Researcher: How does a nanobody grip a site that mixes greasy and aromatic side chains with acidic ones, which are costly to pull out of water? The target is a DUF1934 domain-containing protein from Cetobacterium, possibly just one domain of it.

Target: MIKLKIDSIDKFGERTIEEVEAIKIEEHNSIIYRYSNEYGKTMMRISEKLIEIIRTGEIESSQIIIEGETTDFIYKTPYIHATFQLYTKKVEYKEKELTIYYSIYDNNVEINKLKIRVRELSNEIIN

Starting nanobody: EVQLVESGGGLVQAGGSLRLSCVASGITLGSNANAWYRQPPGNERDWVATILFSKTAYADSVKGRFTVSRDNAKNTLYLQMNSLEPEDTATYYCWDSRNGIWGQGTLVTVSS

Backbone model:
């Protein structure tokens, strides 16, 4: 178990900071984080060219992140199953911190834009 | 502080209309799915409508009569209820999927 800090800000200026305990799995070409919160479970697979984020629970989602590409963002509620477009502007890896800049589109209209930073924390408790 | 506050409920005659509002504070609506649920007296909470960006879905019992919408500039979720029937009598709740939170509810009573 490791601690992850996930810091996101959207186009409306809303900032969310989460600190979660995650299972880290290292594979040949990827790192996988698995964690849970009160809303569900998340799997984040990070490869050299591809990041996949899958969330399960009452709300389910799937995000494929490839720098410079438009990919599917799948979003499921109990009553709506929708696919939006996700354009990834930039993916950065610096000093154990992953930063992702992407936009979400519905019918070619930008509905949100996010900057997400993910990093591992030391074993100190940060609340 | 994070809150959802419903308003616009009241007493209305069958065939009438009401518009419910749900104002969010401390969070931004519009980034995730938002929904309306209702709890008839003495019954469990039932789903009414969901909005996710341009996509909407409705329970069969309200299709064609109710419309969910969202005003991002006002951070407000709406439920327009037309052709109201006595079985629409319930406490109506706003729900936000991102934070998993509910409002306190607004009572709608439809008289015959």
């Amino acid at each position: 178990m490791i601690k992850l800090k996930i810091d996101s800000i959207d186009k409306f200026g809303e900032r969310t900071i989460e600190e979660v305990e995650a299972i880290k799995i290292e594979e040949h070409n990827s790192i996988i984080y698995r964690y849970s919160n009160e809303y569900g479970k998340t799997m984040m697979r990070i490869s050299e060219k591809l990041i996949e984020i899958i969330r399960t629970g009452e709300i389910e989602s799937s995000q494929i992140i490839i720098e410079g590409e438009t990919t599917d963002f799948i979003y499921k509620t109990p009553y709506i199953h929708a696919t939006f477009q996700l354009y990834t502007k930039k993916v950065e890896y610096k000093e154990k911190e992953l930063t992702i800049y992407y936009s979400i589109y519905d019918n070619n209209v930008e509905i949100n834009k996010l900057k997400i930073r993910v990093r591992e924390l030391s074993n100190e408790i940060i609340n | 502080e994070v809150q959802l506050v419903e308003s616009g409920g009241g007493l209305v005659q069958a065939g009438g209309s009401l518009r419910l509002s749900c104002v969010a504070s401390g969070i931004t609506l519009g980034s995730n799915a938002n929904a309306w649920y209702r709890q008839p007296p003495g019954n469990e909470r039932d789903w009414v409508a969901t909005i996710l960006f341009s996509k909407t879905a409705y329970a069969d019992s309200v299709k064609g009569r109710f419309t969910v919408s969202r005003d991002n500039a006002k951070n407000t979720l709406y439920l327009q209820m037309n052709s109201l029937e006595p079985e629409d009598t319930a406490t109506y709740y706003c729900w936000d999927s991102r934070n998993g939170i509910w409002g306190q509810g607004t009572l709608v009573t439809v008289s015959s």

Modeller: It has to cover the nonpolar surface while leaving polar groups a partner or access to water. Structures and outcomes here are all computed, not measured, with each change in binding reflecting how a structure predictor scores that variant's interface. Numbering is sequential along each chain, not by an antibody scheme.

Researcher: Take p.Leu52Phe, in the binder's CDR2.

Modeller: It is predicted to be deleterious. Leu52 nestles against the target's Tyr75, Ile80 and Phe84, whereas the mutant yields no reliable binding pose. A rigid ring may be too bulky for that space.

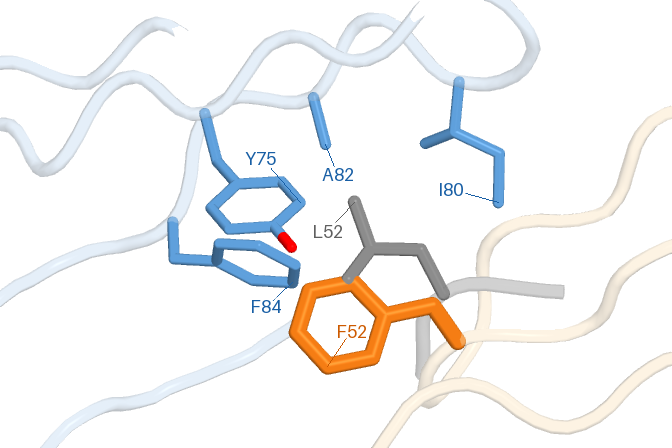
The p.Leu52Phe swap by target Tyr75, Ile80, Ala82 and Phe84, with the old side chain gray, the new one orange and target residues blue. Throughout, dashed lines are the polar contacts of just the one model drawn; some don't hold up in repeat predictions, and the text doesn't count them.

Researcher: What about p.Gly26Asn in CDR1?

Modeller: That is predicted to be neutral, so the starting design remains the current lead. Gly26 only grazes the target's Glu14, and asparagine finds no lasting partner, suggesting a peripheral position.

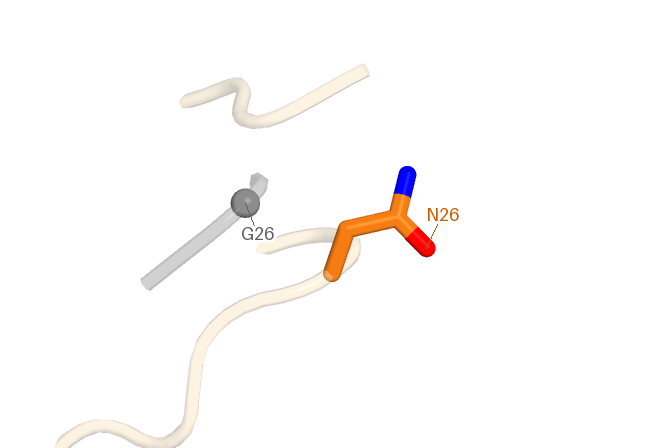
The p.Gly26Asn swap, with no target residue near enough to draw.

Researcher: And p.Lys55Ile, in CDR2?

Modeller: The mutant is inferior by the score. Lys55 lies against the target's Ile80 and Ala82 and forms a salt bridge with Asp106. With isoleucine, the complex cannot be placed reliably. This shorter, branched side chain may lack the reach, and it has no polar tip.

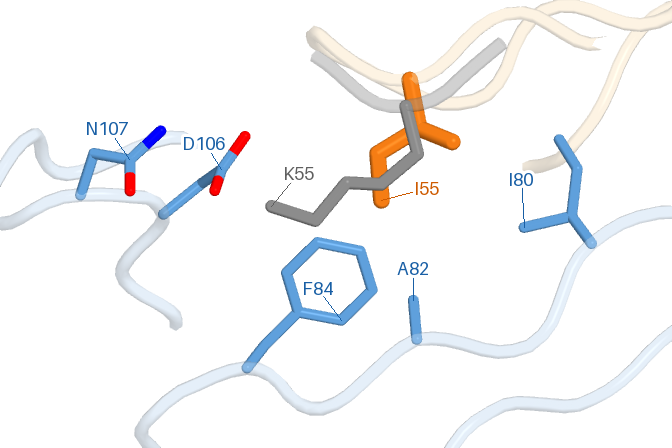
The p.Lys55Ile swap near target Ile80, Ala82, Phe84 and Asp106.

Researcher: How does p.Leu52Val fare together with p.Gly100Leu in CDR3?

Modeller: The pair is predicted to be beneficial and becomes the current lead. Val52 keeps leucine's three target partners. Gly100 hardly reached the target's Tyr39, while Leu100 rests against both it and Glu38. The backbone hydrogen bond to Tyr39 also passes from binder Asn99 to Arg98. Extra buried surface could explain the gain, but neither swap can be credited alone.

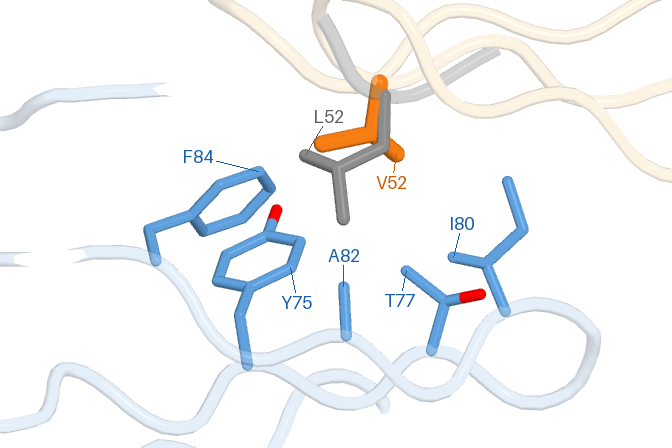
The p.Leu52Val swap among target Tyr75, Ile80 and Phe84.

Researcher: What of p.Ala57Ser in CDR2 with p.Arg98Lys in CDR3?

Modeller: Together they are predicted to be neutral and are not kept. Ser57 retains alanine's packing against the target's Tyr79 and Ile80, adding a hydrogen bond to the Tyr79 backbone. Lys98 preserves arginine's salt bridges with target Asp10 and Glu14, but loses its packing on Glu14 and its hydrogen bond to Thr16. Gains and losses may cancel, or both may be small.

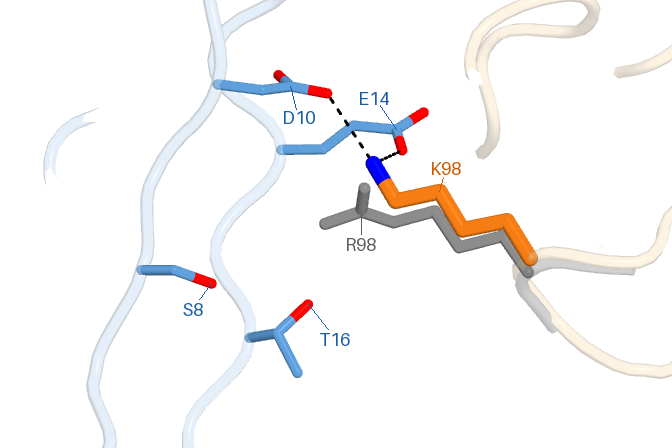
The p.Arg98Lys swap beside target Asp10, Glu14 and Thr16.

Researcher: Suppose the swap is p.Arg98Val.

Modeller: It is predicted to be strongly deleterious, leaving no dependable pose. Valine cannot reproduce arginine's salt bridges or its bond to the target's Thr16. Since the lysine mutant holds up, a long, positive side chain seems to be what this acidic patch needs.

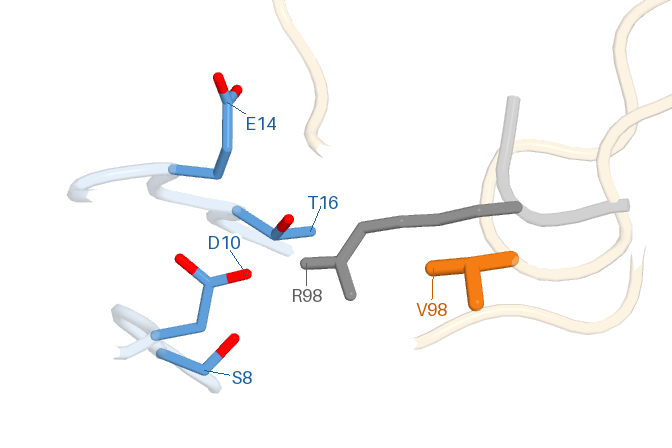
The p.Arg98Val swap beside target Asp10, Glu14 and Thr16.

Researcher: What does p.Lys55Arg do?

Modeller: It is inferior to the current lead by the score. Both side chains touch the target's Ile80, Ala82 and Phe84 and pair with Asp106. Binder Ser54 loses its backbone hydrogen bond to Asp106, but Asn32 and Ala33 gain bonds to target Tyr75, so the contacts don't clearly explain the drop.

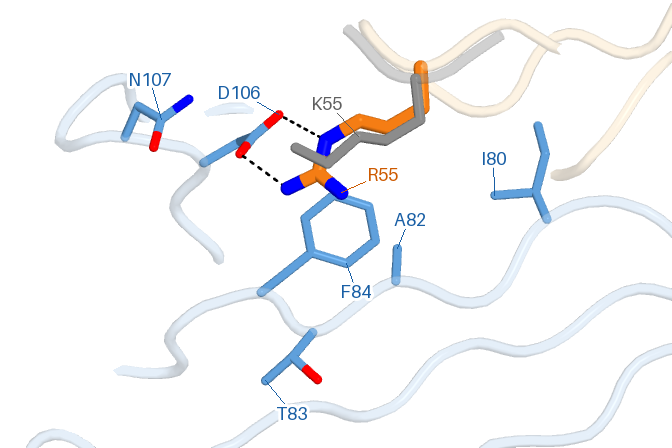
The p.Lys55Arg swap near target Ile80, Ala82, Phe84 and Asp106.

Researcher: And p.Lys55Asp combined with p.Leu100Val?

Modeller: That mutant is far inferior by the score, and no trustworthy pose emerges. Aspartate would put a negative charge near the target's Asp106, formerly lysine's partner, while valine shortens the side chain that met Glu38 and Tyr39. Repulsion is plausible, but either swap could be responsible.

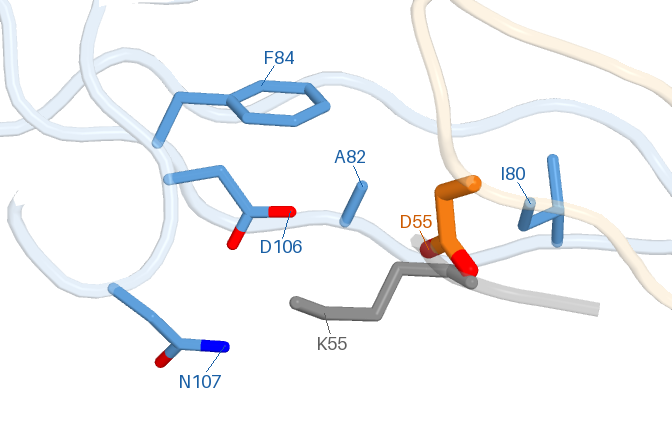
The p.Lys55Asp swap near target Ile80, Phe84 and Asp106.

Researcher: How about p.Lys55Tyr?

Modeller: It is predicted to be beneficial, and this mutant becomes the current lead. Tyr55 still covers the target's Ile80, Ala82 and Phe84, trading the salt bridge for a hydrogen bond to the Thr83 backbone. Nearby, binder Ser31 meets target Ile111, while Phe53 leaves Phe84. Charge therefore looks dispensable here: a flat ring with a polar tip may suit this surface better than flexible lysine or stubby isoleucine.

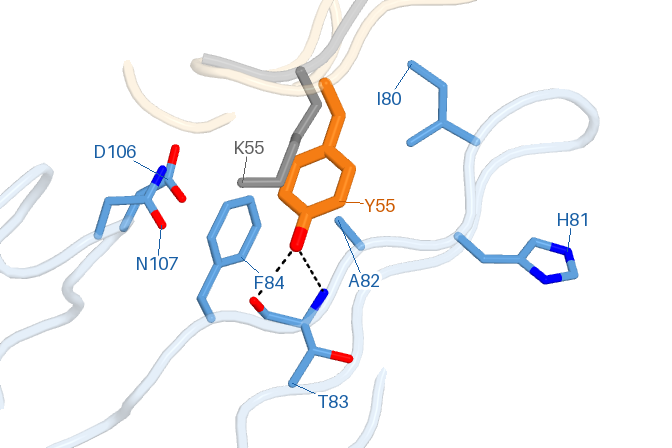
The p.Lys55Tyr swap near target Ile80, Ala82, Thr83 and Phe84.

Researcher: Next door, what happens with p.Ser54Arg?

Modeller: The swap is predicted to be deleterious. Ser54 bonds to the target's Asp106 through both backbone and hydroxyl. Arginine replaces those hydrogen bonds with packing and a salt bridge, and binder Ser31 loses Ile111. Two compact bonds may anchor the loop better than a mobile ion pair.

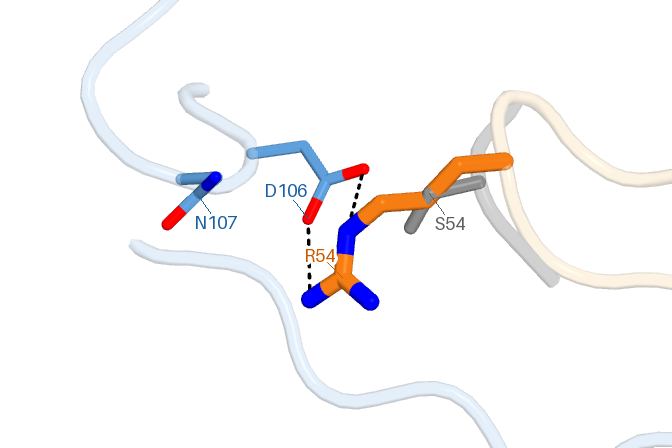
The p.Ser54Arg swap beside target Asp106 and Asn107.

Researcher: Back in CDR3, what about p.Leu100Trp?

Modeller: By the score, it is far inferior. Tryptophan keeps leucine's contact with the target's Tyr39 but exchanges Glu38 for Glu58 and Ile59. Binder Arg98 loses its backbone bond to Tyr39, and Ser31 again loses Ile111. The large ring may push the loop out of position.

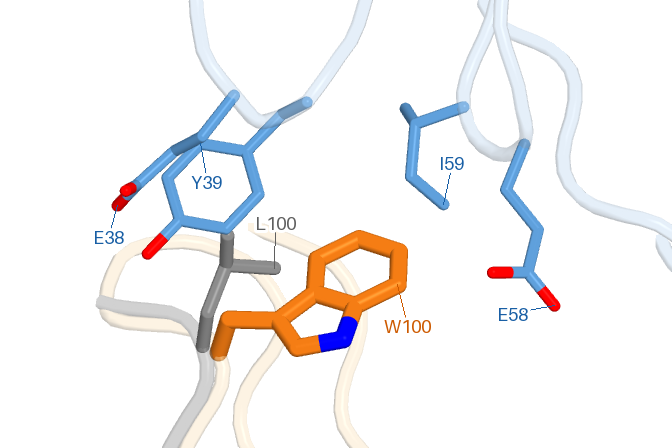
The p.Leu100Trp swap among target Glu38, Tyr39, Glu58 and Ile59.

Researcher: And p.Ala33Tyr in CDR1?

Modeller: This is predicted to be beneficial and joins the current lead. Ala33 contacts only the target's Tyr75. Tyrosine keeps the backbone bond there, packs against Ile59, Thr77 and Pro78, and hydrogen-bonds to Glu58. Binder Asn32 also bonds to Tyr75, though Arg98 loses target Asp10 and Ser31 loses Ile111. The ring appears to fill vacant space while giving an acid a partner.

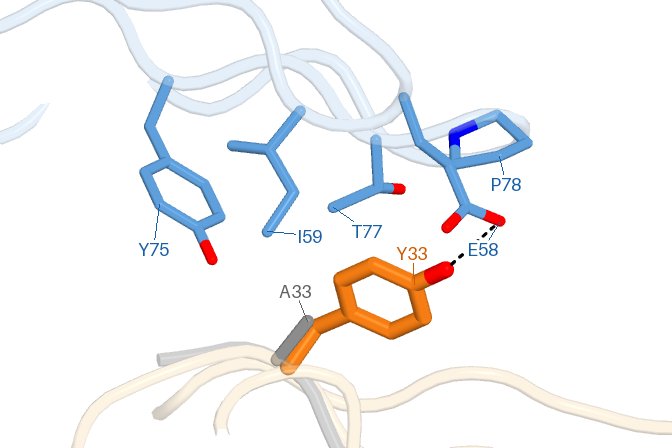
The p.Ala33Tyr swap among target Glu58, Ile59, Tyr75, Thr77 and Pro78.

Researcher: With that in place, how does p.Tyr55Arg compare?

Modeller: It is inferior by the score. Arginine keeps the bond to the target's Thr83 and adds a salt bridge with Asp106, but loses Ala82. As in the earlier Arg55 mutant, binder Ser54 loses its backbone bond to Asp106, hinting that arginine disturbs its neighbour's grip.

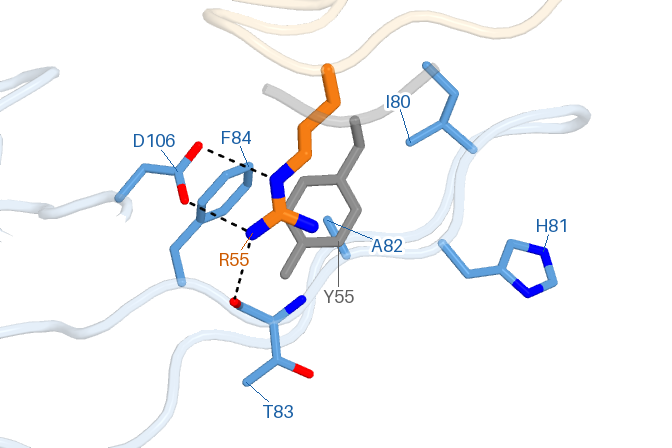
The p.Tyr55Arg swap near target Ile80, Ala82, Thr83 and Asp106.

Researcher: What about p.Phe53Met in CDR2?

Modeller: It is predicted to be neutral, so Phe53 stays. Both residues lean on the target's Phe84 and Ile111, and a new hydrogen bond from binder Ser31 to target Asn112 brings no evident gain. Nonpolar bulk seems sufficient, aromatic or not.

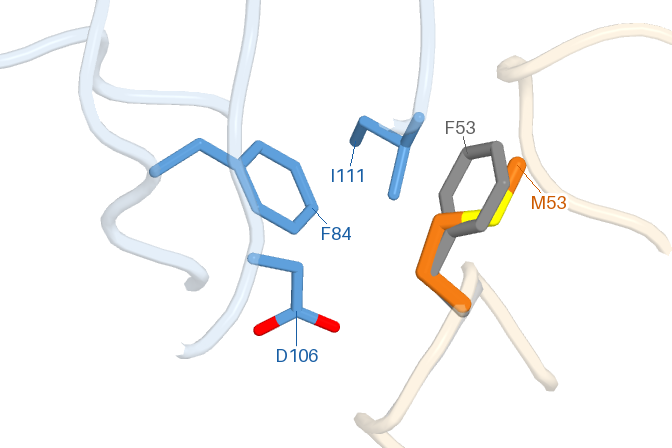
The p.Phe53Met swap near target Phe84 and Ile111.

Researcher: And p.Tyr33Gly?

Modeller: That swap is predicted to be strongly deleterious. Glycine merely brushes the target's Tyr75, giving up Glu58, Ile59, Thr77 and Pro78. Binder Asn32 loses its Tyr75 bond, and Arg98 regaining Asp10 does not compensate. This supports the space-filling role of tyrosine, though glycine may also loosen the backbone.

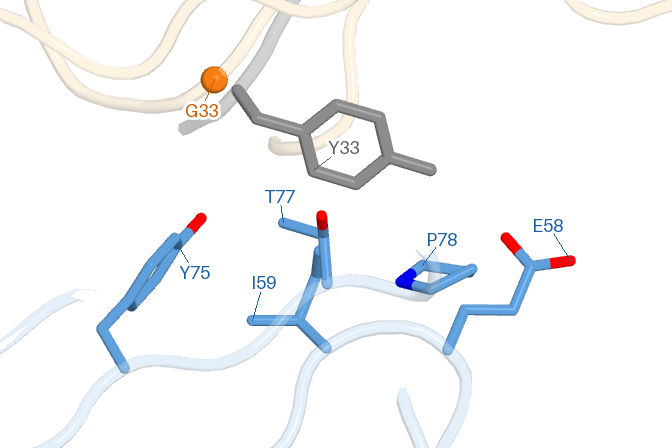
The p.Tyr33Gly swap among target Glu58, Ile59, Tyr75, Thr77 and Pro78.

Researcher: What of p.Thr50Asn in CDR2 with p.Ser97Asn in CDR3?

Modeller: The mutant is far inferior by the score, with no convincing pose. Thr50 sat against the target's Ile80, and Ser97 lightly touched Tyr39 and Ile59. Amides may be too large or polar beside those residues, but the two effects cannot be separated.

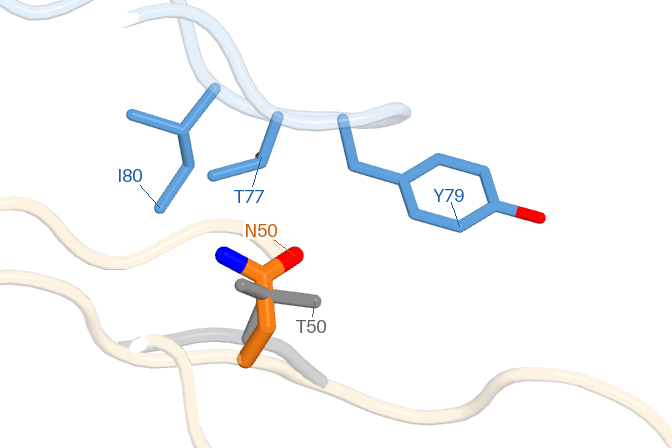
The p.Thr50Asn swap, overlaid on the earlier design's pose, near target Thr77, Tyr79 and Ile80.

Researcher: Which design comes out best overall?

Modeller: The one carrying p.Ala33Tyr, p.Leu52Val, p.Lys55Tyr and p.Gly100Leu. It is far superior to the start by the score, and its interface is predicted with confidence.

Final nanobody: EVQLVESGGGLVQAGGSLRLSCVASGITLGSNYNAWYRQPPGNERDWVATIVFSYTAYADSVKGRFTVSRDNAKNTLYLQMNSLEPEDTATYYCWDSRNLIWGQGTLVTVSS

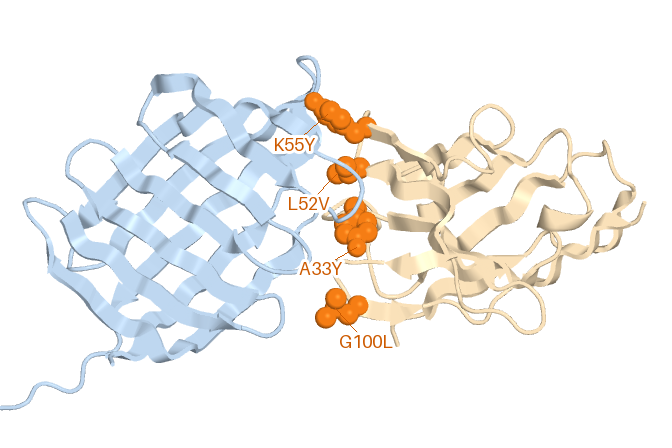
The whole final complex, with the target pale blue, the binder pale orange and side chains that differ from the start as orange spheres.

Researcher: So what does this target want from a binder?

Modeller: The predictions favor nonpolar cover for the target's Tyr75, Tyr79, Ile80, Phe84 and Ile111, shared among binder Trp47, Thr50, Val52, Phe53 and Ala57, with methionine tolerated at 53. They favor tyrosines at binder positions 33 and 55, each combining packing with a hydrogen bond. Small, polar Ser54 suits target Asp106, a long positive residue at 98 suits Glu14, and medium-sized Leu100 suits Tyr39.

They disfavor phenylalanine at 52, tryptophan at 100, glycine at 33, valine at 98, isoleucine at 55 and arginine at 54 or 55. The pairings of Asp55 with Val100 and Asn50 with Asn97 are also best avoided. Around Asp106 especially, close fit and hydrogen bonds appear to count for more in predicted binding than an extra salt bridge.